Tuning a nanobody against a Halomonas exonuclease domain-containing protein

The surface covered by this nanobody was a patchwork of loops, strands and helices on an exonuclease domain-containing protein from Halomonas. It offered hydrophobic side chains to lean on, acidic side chains to pair with, and exposed backbone for hydrogen bonds. Every structure and outcome described here was computed, and none came from a binding measurement.

The target, possibly one domain of the full protein: MDILAASDFPLITFIDIEASGLHQPNSYPIEVGWADTLGNSDGFLIRPLEDWAHWSPTAEAIHGIKRRELFDKGLPVDRAAELLNNMLGCEVVFCDGLDSDHFWLNRLYEAASVAPSFELADFHQLHKLLSKQHMLSLQRVLKDLAIPHRAKADAERYAKAVLASYSNYGAC

The starting nanobody: QLQLVESGGGLVQAGGSLRLSCTASGSTQAMGWFRQGPGKEREFVAVIKVNNGSTYYVDSVKGRFTISRDNAKNTLYLQMNSLKSEDTAVYYCAAIEPGYINFDYWGKGTRVTVSS

Predicted structure:
């Protein structure tokens, strides 16, 4: 059943990942964040493994995270993966870069020797869940929101846009 | 196939309370309550995530309704306090199956009537 037919309030979870750079296979995840349409969100830095040495200055200029900060404040890979599993459970979680986000999440989970509990879906698959009207409103709202380039805030941007698209119809 | 069975509806005076229950026959990722008043479209009331217990409510019920779940009994509750005539509706339990994104499973509903 489509969310439109059953509900004025979509339950959707978004995830975003920042990486050391775009180069595969050398890049690795440095920050993960998630947000849902219930108003929950979280995010954290990931401490690189010793052999995770790739670093793109171009990527750093965008996200603003220093590599040293990852070692100072990042969670070990095993804790990061298990925390995500505890938070996200068996949800289907949406991302706006499925191939890239899937690659970086796999790298995290392989390093942690833990299986992910949740599944990824591409952001564009939301058109199968939202009405044409809500999808158009969501896309319009997203064009007006700044892109923070940090994982938690980027995920929050998508969740806020979904909620805003429903506010145009007096959703309670 | 996942089945949801509601109970606890009835007639109550304005200002009164009721507790609705919903038992699920299998695993769920999220469960929620929806309602449909006379001549109205079905609307969201409250939701709870099974894995972390996070909740959310429509504004019109915040502070009056509490959604909760007993994991051992696989039972969802809706405690409804300070009931108003506009709360009169058929209340439906709904669930999202693990690994899915839609509320695809629904109970048959339980009627709540709030009299003046």
């Amino acid at each position: 059943m489509d969310i439109l037919a059953a509900s004025d309030f979509p339950l959707i979870t978004f995830i975003d990942i920042e990486a050391s750079g775009l180069h595969q296979p050398n890049s690795y995840p440095i920050e993960v964040g998630w947000a849902d349409t219930l108003g929950n969100s979280d995010g954290f830095l990931i401490r690189p493994l010793e052999d995770w040495a790739h670093w793109s200055p171009t990527a750093e200029a965008i996200h603003g995270i220093k590599r040293r900060e990852l070692f100072d404040k990042g969670l070990p890979v095993d804790r990061a993966a298990e925390l995500l599993n505890n938070m996200l459970g068996c949800e289907v979680v949406f991302c706006d870069g499925l191939d890239s986000d899937h690659f970086w999440l796999n790298r995290l989970y392989e390093a942690a020797s833990v299986a992910p509990s949740f599944e990824l879906a591409d952001f564009h698959q939301l058109h199968k869940l939202l009405s044409k009207q809500h999808m158009l409103s969501l896309q319009r709202v997203l064009k007006d929101l700044a892109i923070p380039h940090r994982a938690k805030a980027d995920a929050e941007r998508y969740a806020k846009a979904v909620l805003a698209s429903y506010s145009n119809y007096g959703a309670c | 196939q996942l089945q949801l069975v509601e109970s606890g509806g009835g007639l109550v005076q304005a200002g009164g309370s009721l507790r609705l229950s919903c038992t699920a026959s299998g695993s769920t990722q999220a469960m929620g309550w929806f309602r449909q008043g006379p001549g109205k479209e079905r609307e969201f009331v409250a939701v709870i995530k099974v894995n972390n217990g996070s909740t959310y409510y429509v504004d019109s019920v915040k502070g009056r309704f509490t959604i909760s779940r007993d994991n051992a009994k696989n039972t969802l509750y809706l405690q409804m306090n300070s009931l108003k005539s506009e709360d009169t509706a058929v209340y439906y339990c709904a669930a999202i199956e693990p690994g899915y994104i839609n509320f695809d499973y629904w109970g048959k509903g339980t009627r709540v009537t709030v009299s003046s």

Residues were numbered sequentially along each chain, without an antibody scheme, and all mutations were in the binder. In the starting model, binder K49 formed salt bridges with target D36 and E91, while binder I101 rested against target V92, F94 and L129. Binder N51, N52 and G99 hydrogen-bonded to the target backbone between N86 and C90. Each candidate was compared with the current lead, initially this starting design.

1. P98M+I101Y was strongly disfavored by the calculation. Binder P98 had only grazed target C90, whereas I101 had occupied the hydrophobic patch of target V92, F94 and L129. No reliable binding pose emerged. A larger, more polar tyrosine may have fitted that patch poorly, or the loop may have needed proline's rigidity.

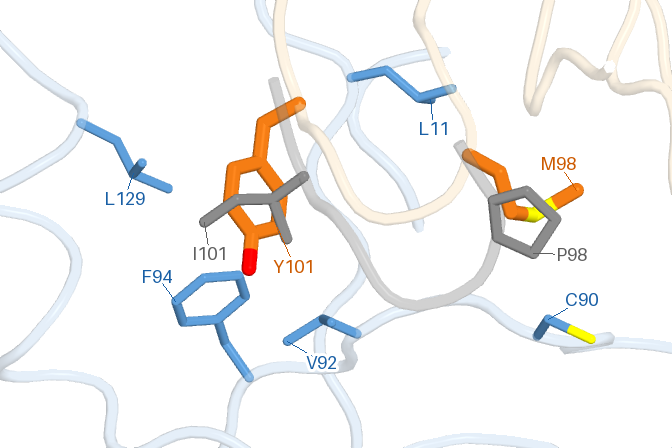
P98M+I101Y is shown near target L11, C90, V92, F94 and L129, with old side chains gray, new ones orange and target residues blue. In every panel, a dashed line is a polar contact in that particular model; only those that persist from model to model count as bonds in the text.

2. The calculation strongly disfavored P98F+F103V. Binder P98 and F103 had made only glancing contact with target C90 and L11, respectively, yet the candidate could not be placed with confidence. One or both may have helped the binding loop hold its shape.

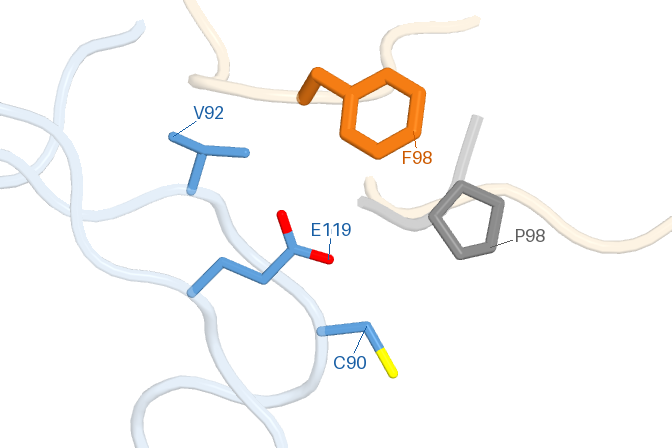
P98F is laid onto the earlier design's pose, beside target C90, V92 and E119.

3. N102F left the prediction essentially unchanged. Where asparagine had brushed target L129, phenylalanine packed against both P10 and L129. The pose shifted, and binder I101 gained a backbone hydrogen bond with target L11, but binder K49 and Y56 lost their packing on target D36 and F9. Gains and losses apparently balanced, and the mutation was not kept.

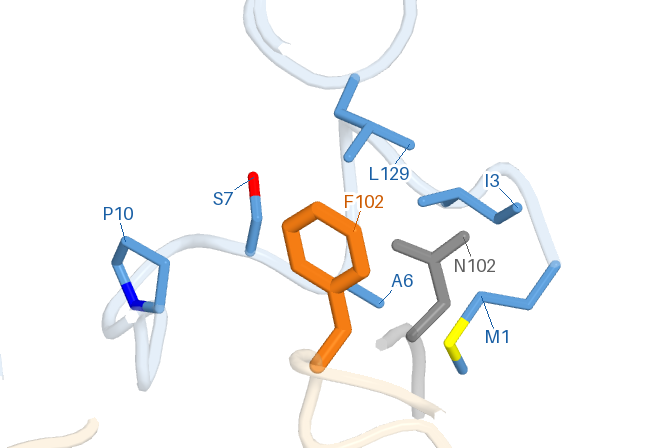
N102F is shown among target M1, I3, A6, S7, P10 and L129.

4. P98Y+I101Y came out strongly disfavored. Once more, the proline near target C90 and the isoleucine on target V92, F94 and L129 were replaced together, and no dependable pose remained. As in the first candidate, their effects could not be separated.

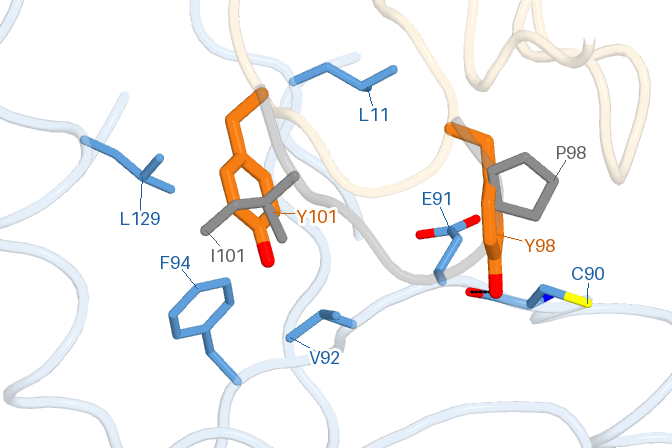
P98Y+I101Y is shown with target L11, C90, E91, V92, F94 and L129.

5. With K49S+S54T, the design was strongly disfavored. Binder K49 had paired with target D36 and E91 and lain against L38, while binder S54 had hydrogen-bonded to target N40. The new pose was uncertain, but short, neutral serine could not supply lysine's salt bridges, which was one plausible cause.

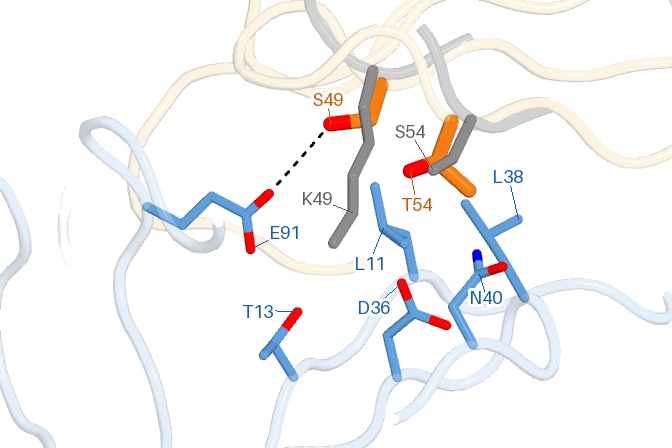
K49S+S54T is shown near target D36, L38, N40 and E91.

6. Y56W+I96W was disfavored by the calculation. Binder Y56 had rested on target F9 and L38, and binder I96 on target L11. Tryptophan kept both sites hydrophobic but added bulk. Crowding was possible, though the model gave no trustworthy pose in which to check.

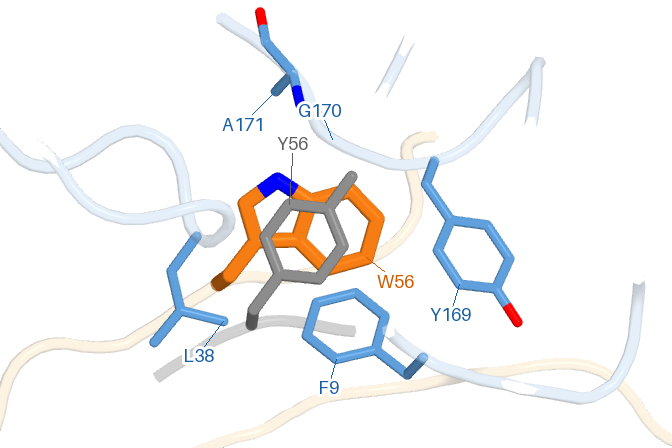
Y56W is shown with target F9, L38, Y169, G170 and A171.

7. The calculation disfavored Q29H+D104V. Histidine packed against target E91 as glutamine had, and binder position 104 made no lasting target contact with either side chain. Binder K49 even gained contact with target L11, so the contacts did not explain the result.

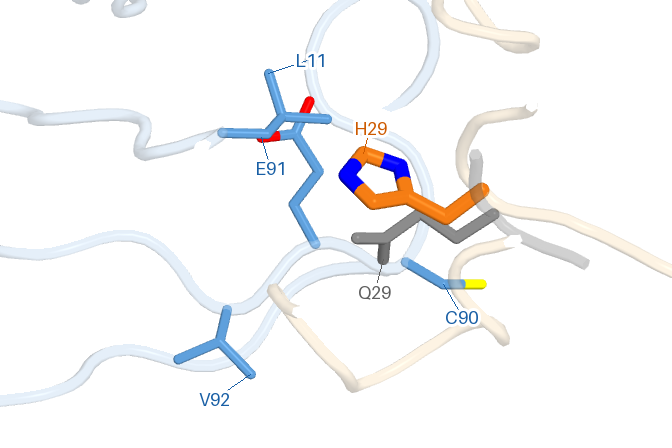
Q29H is shown beside target L11, C90, E91 and V92.

8. S54Q+P98I was disfavored as well. Serine's hydrogen bond to target N40 and proline's light touch on target C90 gave way to a pose too uncertain to interpret. Every replacement of binder P98 so far had fared badly, but always in the company of another mutation.

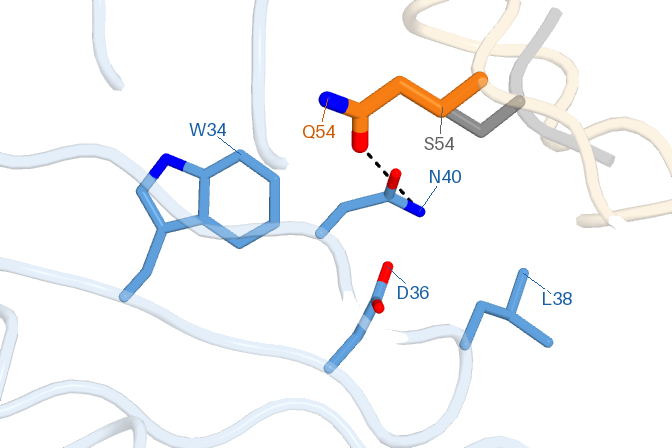
S54Q is shown near target W34, D36, L38 and N40.

9. K49A+G99I proved strongly disfavored, with no convincing pose. Alanine removed the charge that had engaged target D36 and E91. Isoleucine put a branched side chain where glycine had made a backbone hydrogen bond with target C90, possibly straining that arrangement. Either mutation could have been responsible.

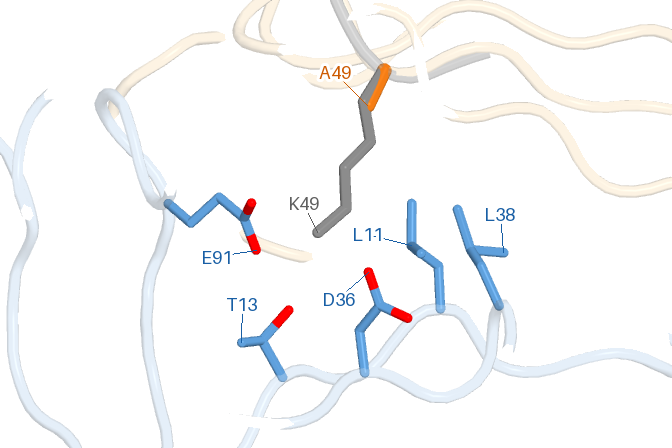
K49A is laid onto the earlier design's pose, among target L11, T13, D36, L38 and E91.

10. S54T+Y100W was disfavored, leaving the starting design as the current lead. Binder S54 had bonded to target N40, and binder Y100 had scarcely reached target V92. Although the mutations preserved a hydroxyl and an aromatic ring, the candidate found no reliable placement, and the cause stayed unclear.

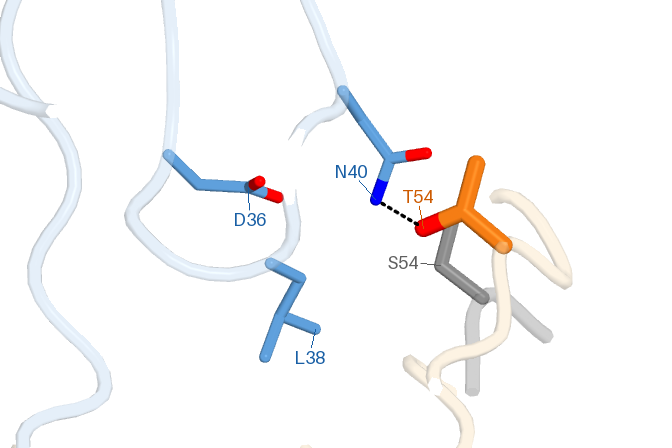
S54T is shown beside target D36, L38 and N40.

11. Q29R+N51V was favored by the calculation and became the current lead. Glutamine had simply packed against target E91; arginine added a salt bridge to it, lay along target L11 and hydrogen-bonded to the L11 backbone. Its length and charge seemed well suited to an acid beside a hydrophobic residue. Valine gave up asparagine's hydrogen bonds to the backbone of target N86 and M87, and only skimmed M87, L88 and G89. In the shifted pose, binder I101 gained a backbone hydrogen bond with target L11, while binder K49 lost its salt bridge to target E91. This comparison alone could not divide the credit.

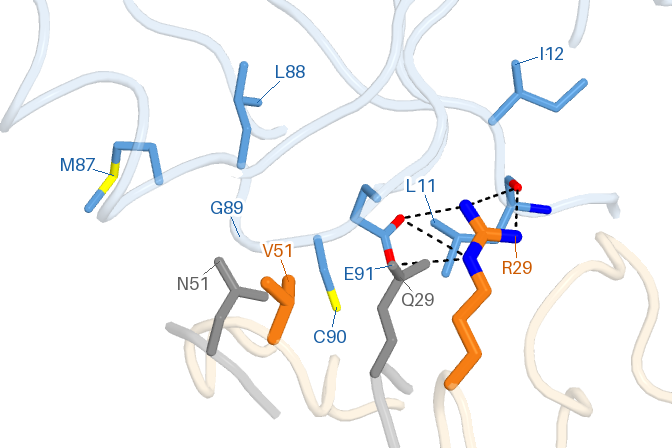
Q29R+N51V is shown with target L11, I12 and the stretch from M87 to E91.

12. The calculation strongly favored G99F, which was carried forward. In the preceding lead, glycine had no longer held any steady target contact. Phenylalanine restored the backbone hydrogen bond with target C90 and packed against C90, F118 and E119. The binder moved, and its K49 regained the salt bridge with target E91, although some contacts, including the hydrogen bond from binder N52 to target M87, were lost. Here a single mutation accounted for the gain, probably because the broad ring covered unused surface and steadied the backbone pairing.

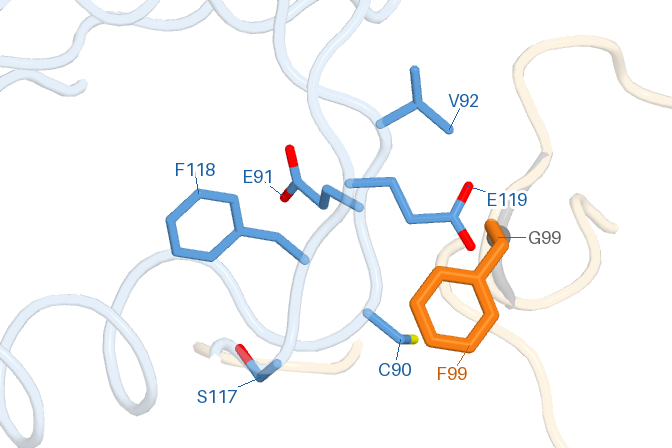
G99F is shown near target C90, E91, F118 and E119, with the old binder laid onto the new pose.

13. V51I+F99V was strongly disfavored. Isoleucine at binder position 51 touched target G89, as valine had in the current lead. Valine at 99, however, kept neither the ring's packing nor the backbone bond to target C90, and the shifted pose separated binder K49 from target E91. This suggested that hydrophobicity at 99 was insufficient without the ring's reach and shape.

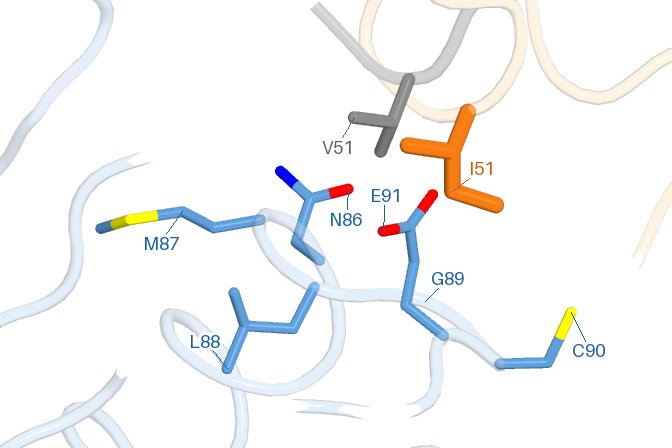
V51I is shown along the target stretch from N86 to E91.

14. V47Y+F99R also emerged strongly disfavored. Tyrosine kept valine's contact with target F9 and added L38. Arginine formed a salt bridge with target E119 but surrendered phenylalanine's packing and the backbone bond to target C90. As the pose moved, binder K49 and S54 lost their polar links to target E91 and N40. The new charge pair appeared to be a poor exchange, though the tyrosine may also have contributed.

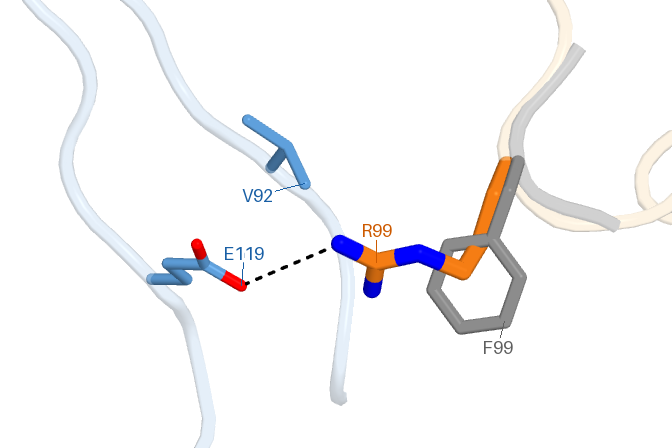
F99R is shown with target V92 and E119, the old binder being laid onto the new pose.

15. S54L+N102F was favored, and both mutations joined the current lead. Leucine traded serine's hydrogen bond with target N40 for packing on the same residue. Phenylalanine exchanged a hydrogen bond to the backbone of target D2 for contact with D8, P10 and L129, a largely nonpolar site plausibly suited to a ring. The pose adjusted, and binder R29 gained a hydrogen bond to target T13. Since N102F alone had been neutral in the starting design, the gain could have come from leucine, from the pair, or from the ring's altered surroundings.

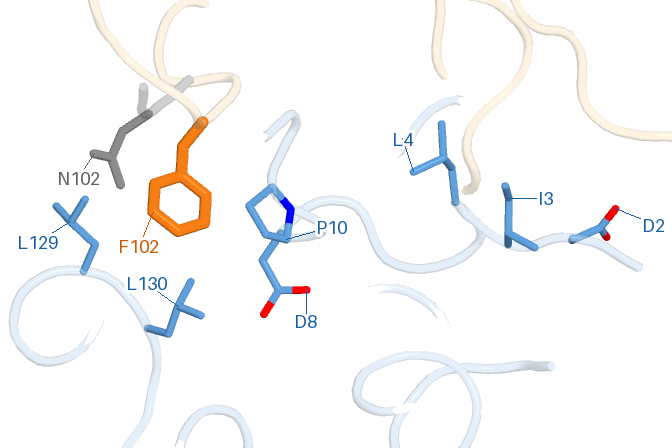
N102F is shown among target D2, D8, P10, L129 and L130.

16. The calculation strongly disfavored R29Y+F99G. Tyrosine still lay against target L11 and E91 and hydrogen-bonded to E91, but lacked arginine's salt bridge and its bonds to target L11 and T13. Glycine lost the hold on target C90, E91, F118 and E119. That agreed with the earlier evidence for phenylalanine, while leaving the tyrosine's own cost unknown.

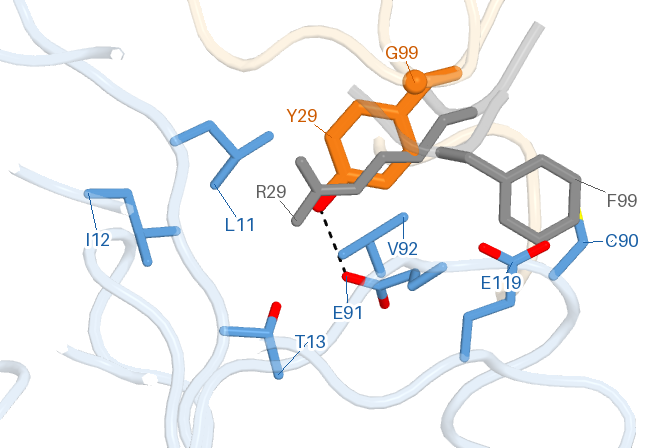
R29Y+F99G is shown with target L11, T13, C90, E91 and E119.

17. V51N was disfavored by the calculation. Restoring asparagine recovered a hydrogen bond to the backbone of target N86 and kept contact with G89, but lost valine's packing on C90. This isolated a preference for valine in the current lead, perhaps because the hydrogen bond did not repay the cost of taking an amide out of water.

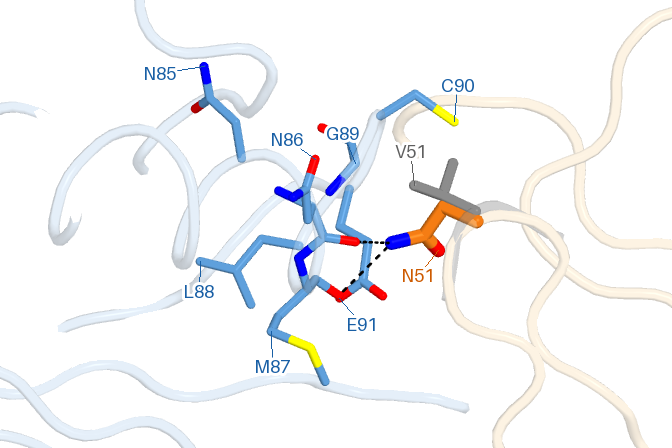
V51N is shown along the target stretch from N85 to E91.

18. Y56V came out disfavored. Tyrosine had spanned target I3 and L38, whereas valine reached only L38. Despite new contacts elsewhere, binder R29 lost its hydrogen bond to target T13, and binder K49 its salt bridge to target E91. The tyrosine may therefore have helped seat the wider interface.

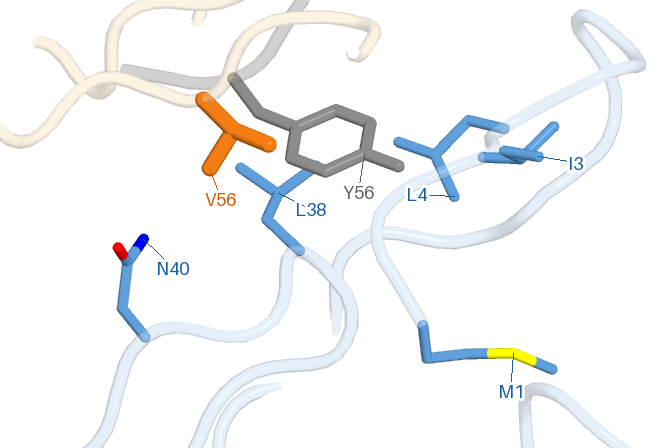
Y56V is shown near target M1, I3, L4, L38 and N40.

The best design overall was candidate 15, carrying Q29R+N51V+S54L+G99F+N102F. The calculation strongly favored it over the start and modelled its interface with confidence.

Its sequence: QLQLVESGGGLVQAGGSLRLSCTASGSTRAMGWFRQGPGKEREFVAVIKVVNGLTYYVDSVKGRFTISRDNAKNTLYLQMNSLKSEDTAVYYCAAIEPFYIFFDYWGKGTRVTVSS

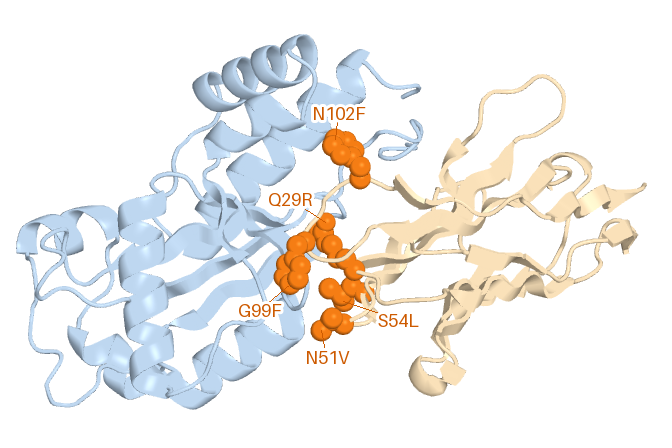
The whole final complex is shown with the target pale blue, the binder pale orange and the side chains that differ from the start as orange spheres.

What, then, did this target want from a binder? Most clearly, the predictions favored phenylalanine at binder position 99, packed against target C90, E91, F118 and E119, with its backbone bonded to C90. They also favored designs with long, positive side chains at binder positions 29 and 49, both facing target E91 and the latter also D36, although neither position was changed alone. Single mutations supported valine over asparagine at binder position 51, beside target G89 and C90, and tyrosine over valine at 56, across target I3 and L38.

Around these, the favored design kept binder I101 against target P10, L11, I12 and L129, and paired binder L54 on target N40 with binder F102 on target P10 and L129. The predictions argued against glycine, branched aliphatic residues or arginine at binder position 99. On the evidence of paired mutations only, they also discouraged shortening binder K49, replacing P98, putting tyrosine at 101, or placing tryptophans at 56 and 96. Where a candidate gave up close nonpolar packing for a new hydrogen bond or salt bridge, the predictions favored the design that kept the packing.